# Replacing side chains on a minibinder for a Sutterella methyltransferase

An arginine on a strand, with glutamates close by, gives this site on a Sutterella methyltransferase a distinctive patch of mixed charge. Beside it lie a loop carrying a glycine and an aspartate, and a helix presenting a leucine.

The target's sequence is: MRLVGGIWRRTPLAVADLGGLRPTPERVRETVFDWLSHLFGTFEGRAALDLFAGSGALGLEAVSRGMAELDAVERDKLQARNILQTVSKLSAGDVVRVHGEDAFGFLSRTTESYDVIFIDPPFALNLQDEAIRKALPRLKAEGILYVERTGARTTEALLNELGLVRLRSTSAGQVDCELLARKASLMAGLAREEKPPKRNMRRERNKEQRE

The starting design, a 94-residue minibinder, is: MEEKIFESKNFEIVFEIWDQGNDEYIIQLFAYKKGTDESYSASWLPIGSEELADRVLKKFAEEVEEIVEKYGTKQEIRKKLYEEGKKIYEELKK

This is the structural model for those sequences.
């Protein structure tokens, strides 16, 4: 696994075997950061939280592309140590902090607020809804949540309950990614409507292949 | 990971010491201003022994309050904390 853009592009990241964890594909990371670049206009001066950091791919990508601050949270001490080693090699110790602790514990104690919060918990734990709820108090008014799931997106019921809108979404294999913002945010005006594919995908393609 | 805690007049200063193996350590500093929500943090390069780490931390803790009070933004303070920690390490390593 490697960073895909910015000043640290092509930097390899150590991937621990965390059982059931899937790294975000490089293509998805490229798409997401293109979206974030458009929505924010600039990454300068912005703060990121990588709440389930893993290898650090999402948070370190944000700094590589110009964000000014990162808190990376990873409960597995060996993985957190690996992120620190990468930070040290990149001479990024004035920008990146690594927290070897539980994500919800970090959220309950931190007084920092973030322009973007990456929520990519281990898929087997199904923690996305609770993480969204607990991360919201640390999200800036114009901030964006990144949420990664397997086979699903945040339900409309939960979005409405929390006063959130979906700005963007994409799927790549079994990975579903979305950007969320507050309805009261200026970002809400940048949301795109979701529409089903216009092509009928199953029967026209299958008939052509038979011939 | 071990913690060492230092007190100054206005700050509680926490150093996290992350053992990297091969007698190398990575240090993260967190300074909490007493009676407020203000905190400042930095992390920096490996230090080659536990004894050298202790000496760096002891000397650095004496300077944290002056650095935090001298500089204006959190980003400036974090950068200066990072630079001063490295400077102290290089001086004591000799």
């Amino acid at each position: 696994m490697r960073l895909v853009g910015g000043i640290w592009r092509r930097t390899p990241l150590a991937v621990a075997d965390l059982g059931g964890l899937r790294p975000t594909p490089e293509r998805v990371r490229e798409t997401v950061f293109d979206w974030l670049s458009h929505l924010f206009g600039t990454f300068e001066g912005r703060a990121a939280l990588d709440l389930f950091a893993g290898s650090g791919a999402l948070g370190l990508e944000a700094v590589s592309r110009g964000m000014a601050e990162l808190d990376a949270v990873e409960r597995d001490k060996l993985q957190a140590r690996n992120i620190l080693q990468t930070v040290s090699k990149l001479s990024a110790g004035d920008v990146v902090r690594v927290h070897g602790e539980d994500a919800f514990g970090f959220l309950s104690r931190t007084t920092e607020s973030y322009d973007v919060i990456f929520i990519d918990p281990p898929f087997a734990l199904n923690l996305q809804d609770e993480a969204i709820r607990k991360a919201l108090p640390r999200l800036k008014a114009e901030g964006i949540l990144y949420v990664e799931r397997t086979g699903a997106r945040t339900t409309e019921a939960l979005l409405n309950e929390l006063g959130l809108v979906r700005l963007r979404s994409t799927s790549a294999g079994q990975v579903d990614c979305e950007l969320l913002a507050r309805k009261a945010s200026l970002m809400a005006g940048l949301a795109r409507e979701e529409k089903p594919p216009k092509r009928n995908m199953r029967r026209e393609r299958n008939k052509e292949q038979r011939e | 990971m071990e913690e060492k805690i230092f007190e100054s007049k206005n700050f509680e200063i926490v150093f996290e010491i992350w053992d990297q193996g091969n007698d190398e350590y990575i240090i993260q500093l967190f300074a909490y201003k007493k009676g407020t929500d203000e905190s400042y943090s930095a992390s920096w390069l490996p230090i080659g022994s536990e004894e050298l780490a202790d000496r760096v931390l002891k000397k650095f803790a004496e300077e944290v309050e002056e650095i935090v009070e001298k500089y204006g933004t959190k980003q400036e303070i974090r950068k200066k904390l990072y630079e001063e920690g490295k400077k102290i390490y290089e001086e004591l390593k000799k």

All structures here are computer models of the two proteins together, and all outcomes are predictions drawn from them, not measurements.

At the start, the binder's strands lie against the target's helix around Leu84 and its strand around Arg97. The binder's second helix reaches target Glu69, Asp94 and Glu112. Each variant is made from, and compared with, the current lead, meaning the best design so far. Replacements are always in the binder.

## 1. Trp18Ile + Gly21Asp + Lys74Asn

On the second strand, Trp18 rests against target Lys77, Ala80, Arg81, Leu84 and Gly100, while Gly21 has no consistent partner. On the second helix, Lys74 forms a salt bridge with target Glu112. What happens when all three change?

Result: The variant scores far below the starting design, which remains the current lead. It cannot be placed reliably on the target. Losing a broad aromatic surface, losing a salt bridge or replacing a flexible glycine could each contribute.

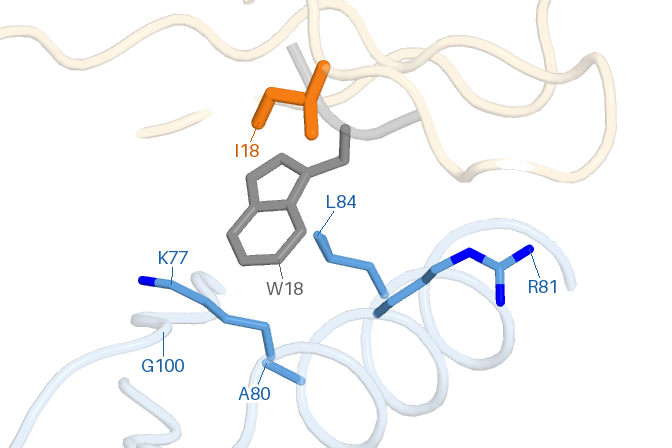
Trp18Ile, overlaid on the earlier design's pose, with the old side chain gray, the new one orange, and target Lys77, Ala80, Arg81, Leu84 and Gly100 blue. These views use one predicted model apiece and draw its polar contacts as dashes; the text goes by what most predictions agree on, which may be fewer bonds.

## 2. Gln20Asp + Leu45His + Tyr82Gly

Gln20, on the second strand, touches target Arg81 and hydrogen-bonds to target Gln85. Loop residue Leu45 meets target Ser88, and Tyr82, on the second helix, covers target Gly93 and Asp94. How does this combination fare?

Result: It is predicted to diminish binding and is dropped. Asp20 makes only a backbone hydrogen bond to target Gln85, His45 still meets target Ser88, and Gly82 loses contact. Reduced packing or a helix loosened by glycine may be responsible.

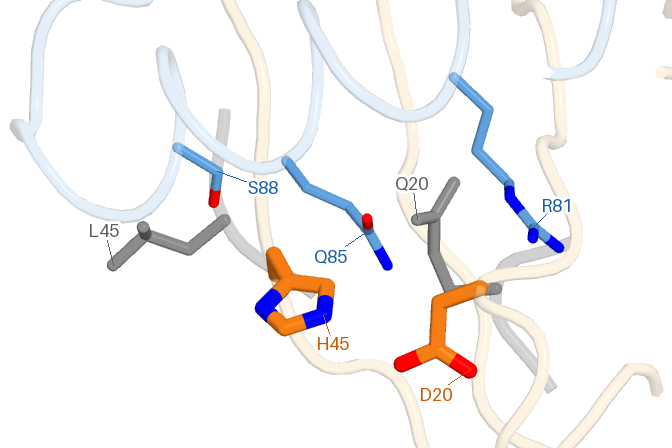
Gln20Asp and Leu45His beside target Arg81, Gln85 and Ser88.

## 3. Trp44Phe

Trp44 sits in a loop without lasting contact with the target. Does a smaller aromatic ring make a difference?

Result: The variant scores about level with the current lead and is not kept. Phe44 also finds no partner, and binder Leu45 loses its packing against target Ser88, which suggests that this contact matters little.

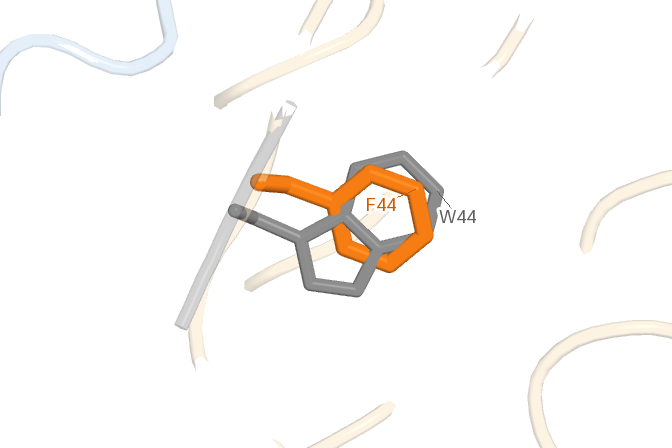
Trp44Phe, with no target residue near enough to be drawn.

## 4. Ser39His + Leu45Pro + Ile47Val

Ser39, on the fourth strand, only grazes target Glu112. In the following loop, Leu45 leans on target Ser88 and Ile47 has no regular partner. What do these replacements do together?

Result: They are expected to help, and the variant becomes the current lead. His39 packs against and hydrogen-bonds to target Glu112, while Pro45 just brushes target Ser88. Binder Gln28 loses its packing against target Leu84, and binder Ser41 its hydrogen bond to target Arg97. Histidine's longer reach is a plausible source of the gain, though the loop changes may contribute.

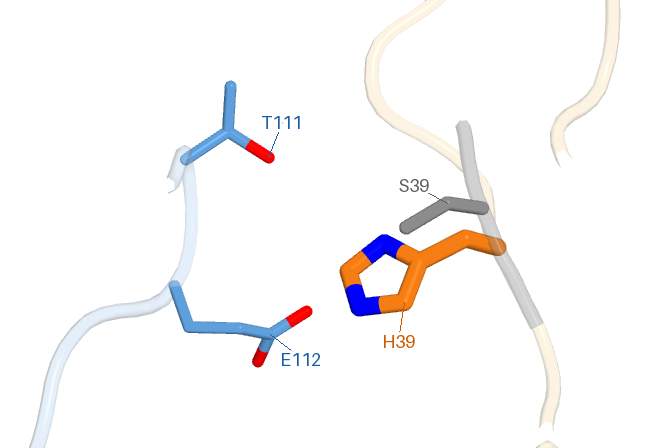
Ser39His near target Thr111 and Glu112.

## 5. Trp44Thr + Lys74Arg

Trp44 now lightly touches target Ser88, and Lys74 pairs with target Glu112. What follows from a smaller loop residue and a different positive side chain?

Result: The pair is predicted to boost binding and is carried forward. Arg74 forms salt bridges with both Glu69 and Glu112 of the target, despite approaching the target's positive Arg97. Thr44 stays marginal, and binder Tyr82 gains contact with target Ser91. Arginine's broad charged group probably suits the neighboring glutamates, but neither replacement is tested alone.

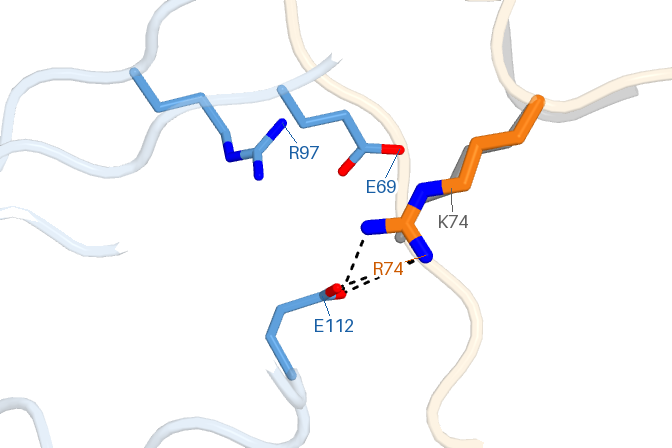
Lys74Arg among target Glu69, Arg97 and Glu112.

## 6. Arg78Asn

Arg78, on the second helix, packs against target Glu69 and forms a salt bridge with it, while lying near target Arg97. How does a short, neutral amide compare?

Result: The replacement is computed to be favorable and joins the current lead. Asn78 rests against target Asp94, and binder His39 gains contact with target Arg97. With binder Arg74 already serving target Glu69, removing charge repulsion may be worth more than the lost salt bridge.

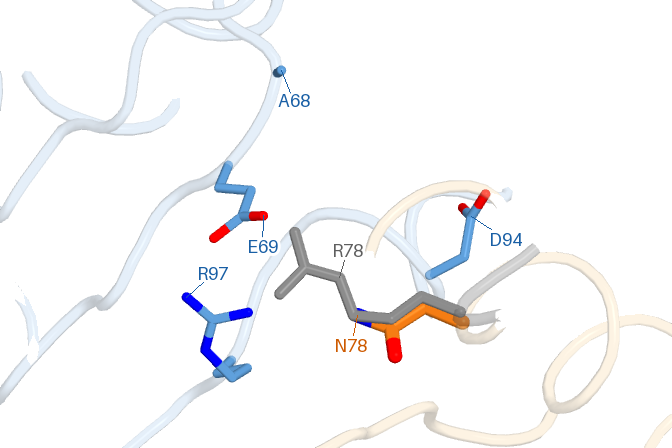
Arg78Asn with target Ala68, Glu69, Asp94 and Arg97.

## 7. Gln75Arg

Gln75, on the same helix, hydrogen-bonds to target Glu69. What does a positive charge do here?

Result: Little change is predicted, and Gln75 stays. Arg75 makes no lasting contact, so a nearby acid does not guarantee a salt bridge. The original hydrogen bond appears dispensable.

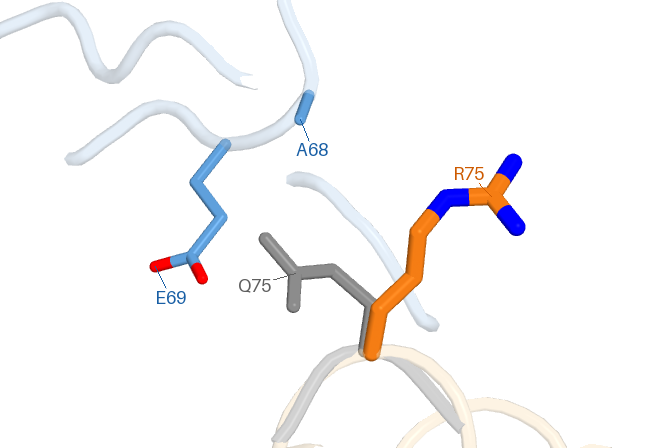
Gln75Arg near target Ala68 and Glu69.

## 8. Tyr82Met

Tyr82 lies across Ser91, Gly93 and Asp94 in the target's loop. What if a flexible, nonpolar chain replaces the ring?

Result: The swap is computed to be neutral and is not adopted. Met82 touches the same residues, suggesting that this packing does not require an aromatic ring.

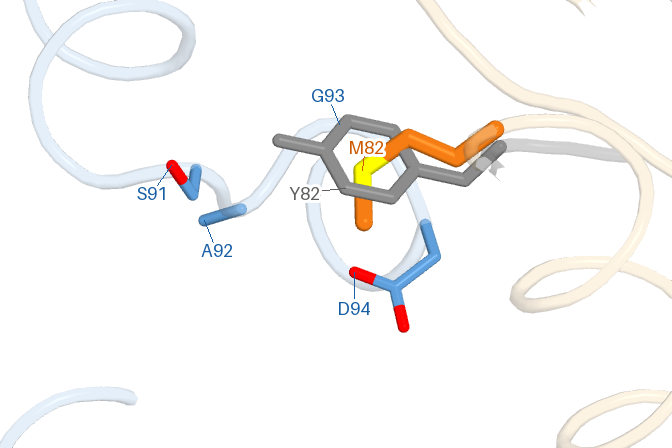
Tyr82Met against the target loop from Ser91 to Asp94.

## 9. Tyr82Ala

Alanine offers just a methyl group where Tyr82 covers target Ser91, Gly93 and Asp94. How does the design respond?

Result: It scores about the same, so the current lead stands. Ala82 reaches only target Asp94. The wider coverage by tyrosine apparently adds little.

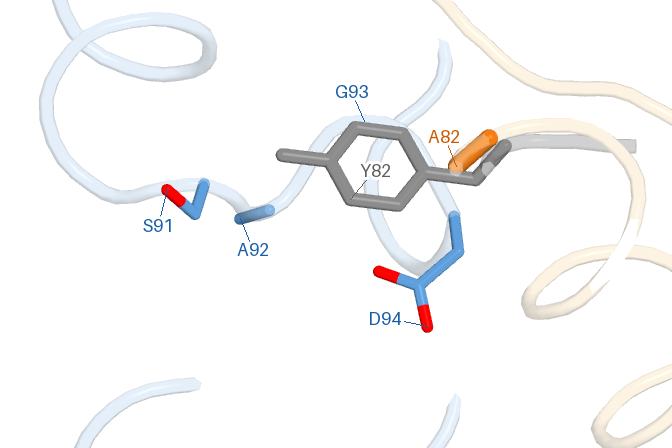
Tyr82Ala facing target Ser91, Ala92, Gly93 and Asp94.

## 10. Asp37Phe + Lys79Arg

Loop residue Asp37 sits against target Thr111, and Lys79, on the second helix, skims target Asp94. What comes of placing phenylalanine and arginine there?

Result: The pair is expected neither to help nor to hurt, and is left out. Phe37 meets the same threonine, and Arg79 hardly reaches the aspartate. Neither finds a new partner, which may explain the tie.

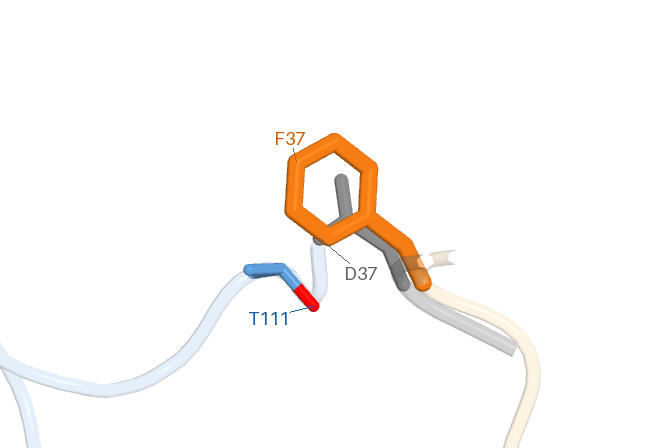
Asp37Phe beside target Thr111.

## 11. Ile26Leu + Asn78Thr + Tyr82Val

Ile26, on the third strand, contacts target Leu84. Asn78 touches target Asp94, and Tyr82 spans target Ser91, Gly93 and Asp94. Where does this variant land?

Result: It is predicted to diminish binding sharply and is discarded. No dependable arrangement of the complex emerges, so contacts cannot explain the drop. Threonine and valine branch near the backbone and may weaken the second helix, while leucine may alter the strand's fit.

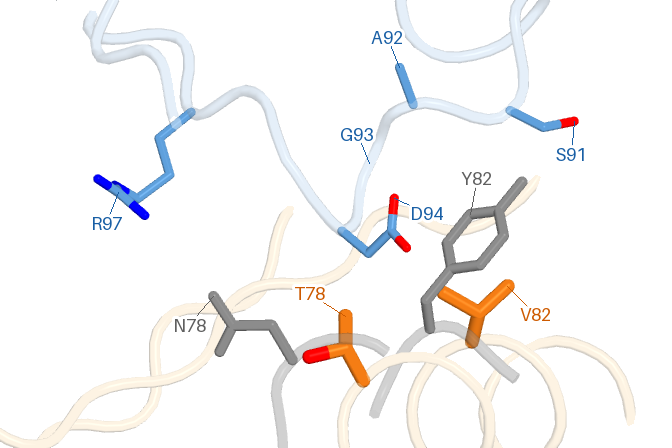
Tyr82Val and Asn78Thr with target Ser91 to Asp94 and Arg97.

## 12. Lys79Phe

Lys79 makes only glancing contact with target Asp94. Does a large hydrophobic side chain change the picture?

Result: Predicted binding is essentially unchanged, and lysine stays. Phe79 does pack against target Asp94, but a nonpolar ring probably gains little from a charged partner.

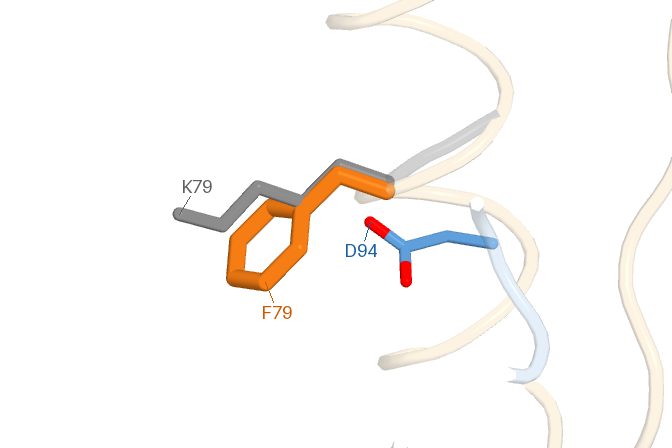
Lys79Phe next to target Asp94.

## 13. Tyr82Trp

Tyr82 rests on target Ser91, Gly93 and Asp94. What does a larger ring system do?

Result: The variant scores alongside the current lead without displacing it. Trp82 contacts the same residues, so the loop seems to offer little more for a bigger side chain to cover.

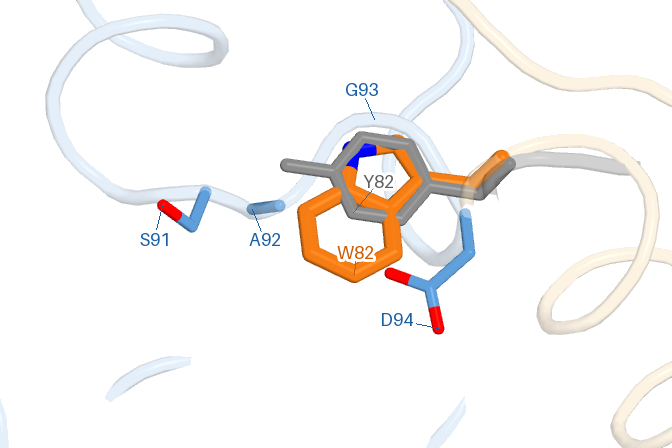
Tyr82Trp over target residues Ser91 to Asp94.

## 14. Tyr82Lys

The target patch under Tyr82 includes the acidic Asp94 as well as Ser91 and Gly93. How does a positive side chain fare?

Result: The replacement is computed to be neutral and is not retained. Lys82 packs against target Gly93 and Asp94, forms a salt bridge with the latter, and hydrogen-bonds to the backbone of target Ser91. Binder Ile26 also gains contact with target Ser88. The cost of restraining lysine and stripping away its water may offset these additions.

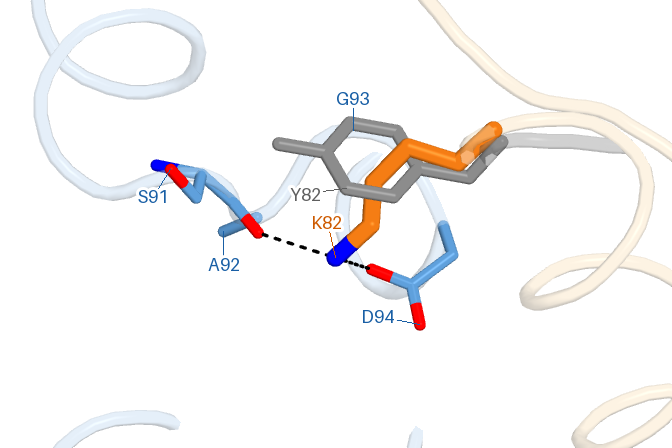
Tyr82Lys alongside target Ser91, Ala92, Gly93 and Asp94.

## 15. His39Ser + Tyr82Leu

His39 touches target Arg97 and hydrogen-bonds to target Glu112, while Tyr82 covers target Ser91, Gly93 and Asp94. What happens when serine returns and leucine replaces the tyrosine?

Result: The variant scores about even with the current lead, which is kept. Ser39 scarcely reaches target Glu112, Leu82 meets target Gly93 and Asp94, and binder Ile26 picks up target Ser88. This cautions against crediting histidine alone for the gain in variant 4.

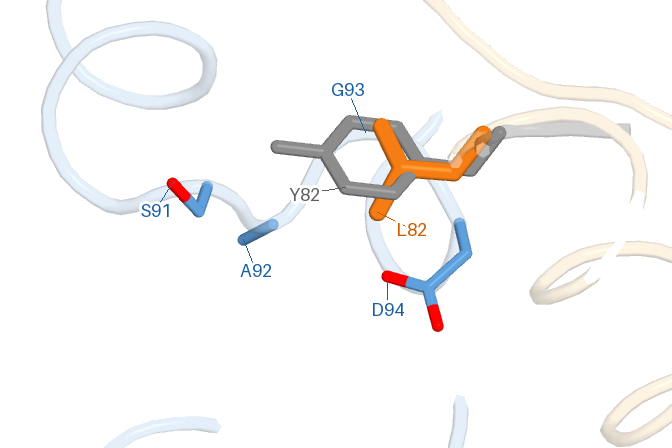
Tyr82Leu beside the target loop from Ser91 to Asp94.

## 16. Asp37Arg + His39Arg

Asp37 contacts target Thr111, and His39 engages target Arg97 and Glu112. What is the effect of arginine at both positions?

Result: No real shift in binding is predicted, and neither is carried forward. Arg37 still meets target Thr111. Arg39 forms a salt bridge with target Glu112 but stops packing against target Arg97, which regains its hydrogen bond with binder Ser41. These exchanges may roughly cancel.

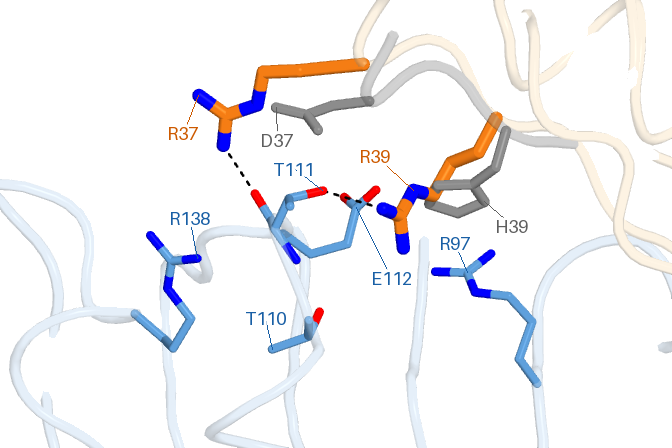
His39Arg and Asp37Arg with target Arg97, Thr110, Thr111, Glu112 and Arg138.

## 17. Ile26Leu + Ala42Tyr + Thr44Asn

Ile26 sits against target Leu84. Ala42, on the fourth strand, grazes target Gly93, and Thr44 brushes target Ser88. How does this set compare?

Result: It is expected to hurt and is set aside. Leu26 touches target Leu84 and Gln85, while Tyr42 and Asn44 remain peripheral. Binder Gln20 and Gln28 regain packing against target Gln85 and Leu84, respectively. The added contacts do not explain the decline. Ile26Leu also appears in variant 11, making it a suspect, but it is never tested alone.

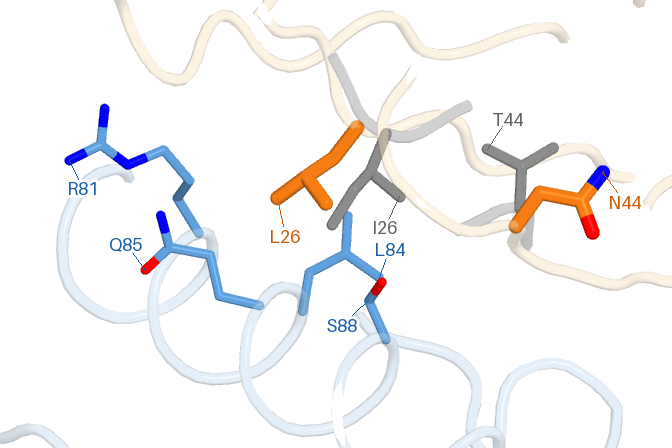
Ile26Leu and Thr44Asn near target Arg81, Leu84, Gln85 and Ser88.

## 18. Glu16Asn

Glu16, on the second strand, only just reaches target Val98. What does a shorter, uncharged residue do?

Result: It is computed to make little difference, and Glu16 stays. Asn16 has no persistent contact, consistent with a position at the fringe of the interface.

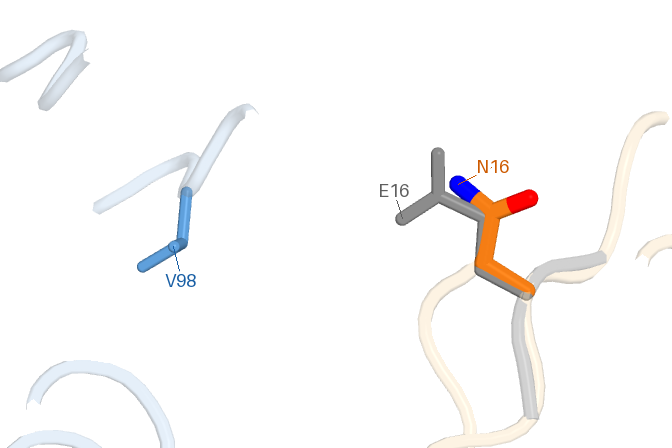
Glu16Asn near target Val98.

## What this target wants from a binder

The best design is variant 6, which carries Ser39His + Trp44Thr + Leu45Pro + Ile47Val + Lys74Arg + Arg78Asn. It scores far above the start, and its interface is modeled with confidence.

Its sequence is: MEEKIFESKNFEIVFEIWDQGNDEYIIQLFAYKKGTDEHYSASTPPVGSEELADRVLKKFAEEVEEIVEKYGTRQEINKKLYEEGKKIYEELKK

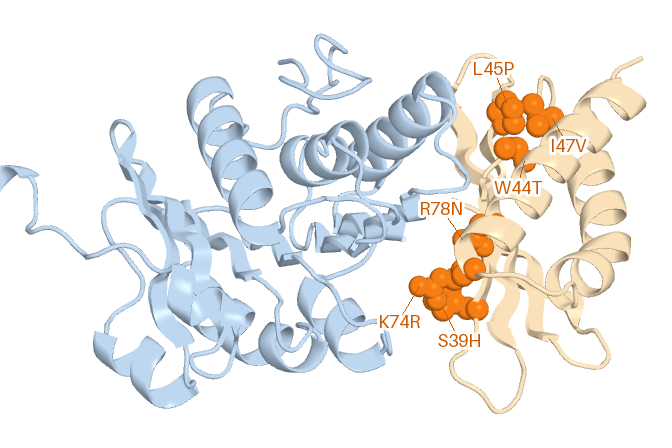
The final complex, with the target pale blue, the binder pale orange, and side chains that differ from the start as orange spheres.

Along the target's helix, the predictions favor keeping hydrophobic cover: binder Trp18 over target Ala80, Arg81 and Leu84, supported by binder Ile26 and Gln20. Binder Phe30 covers target Arg97 and His99, while binder Gln28 and Ser43 hydrogen-bond to the target backbone at Val98 and Gly93. None of these binder residues is replaced alone, so their individual importance is inferred.

Around target Arg97, the predictions favor carefully placed charge. Binder Arg74 bridges target Glu69 and Glu112, and with it present, a short, neutral asparagine at binder position 78 scores above arginine. That is the only gain traced to a single replacement. Binder His39, Thr44, Pro45 and Val47 belong to favorable combinations, with their separate shares unknown.

Binder positions 37, 79 and 82 tolerate varied chemistry, and extra bulk or charge there brings no predicted gain. The models argue against crowding positive charge beside target Arg97. More tentatively, they disfavor combinations that shrink binder Trp18, exchange binder Ile26 for leucine, or put glycine, threonine or valine on the contact face of the binder's second helix.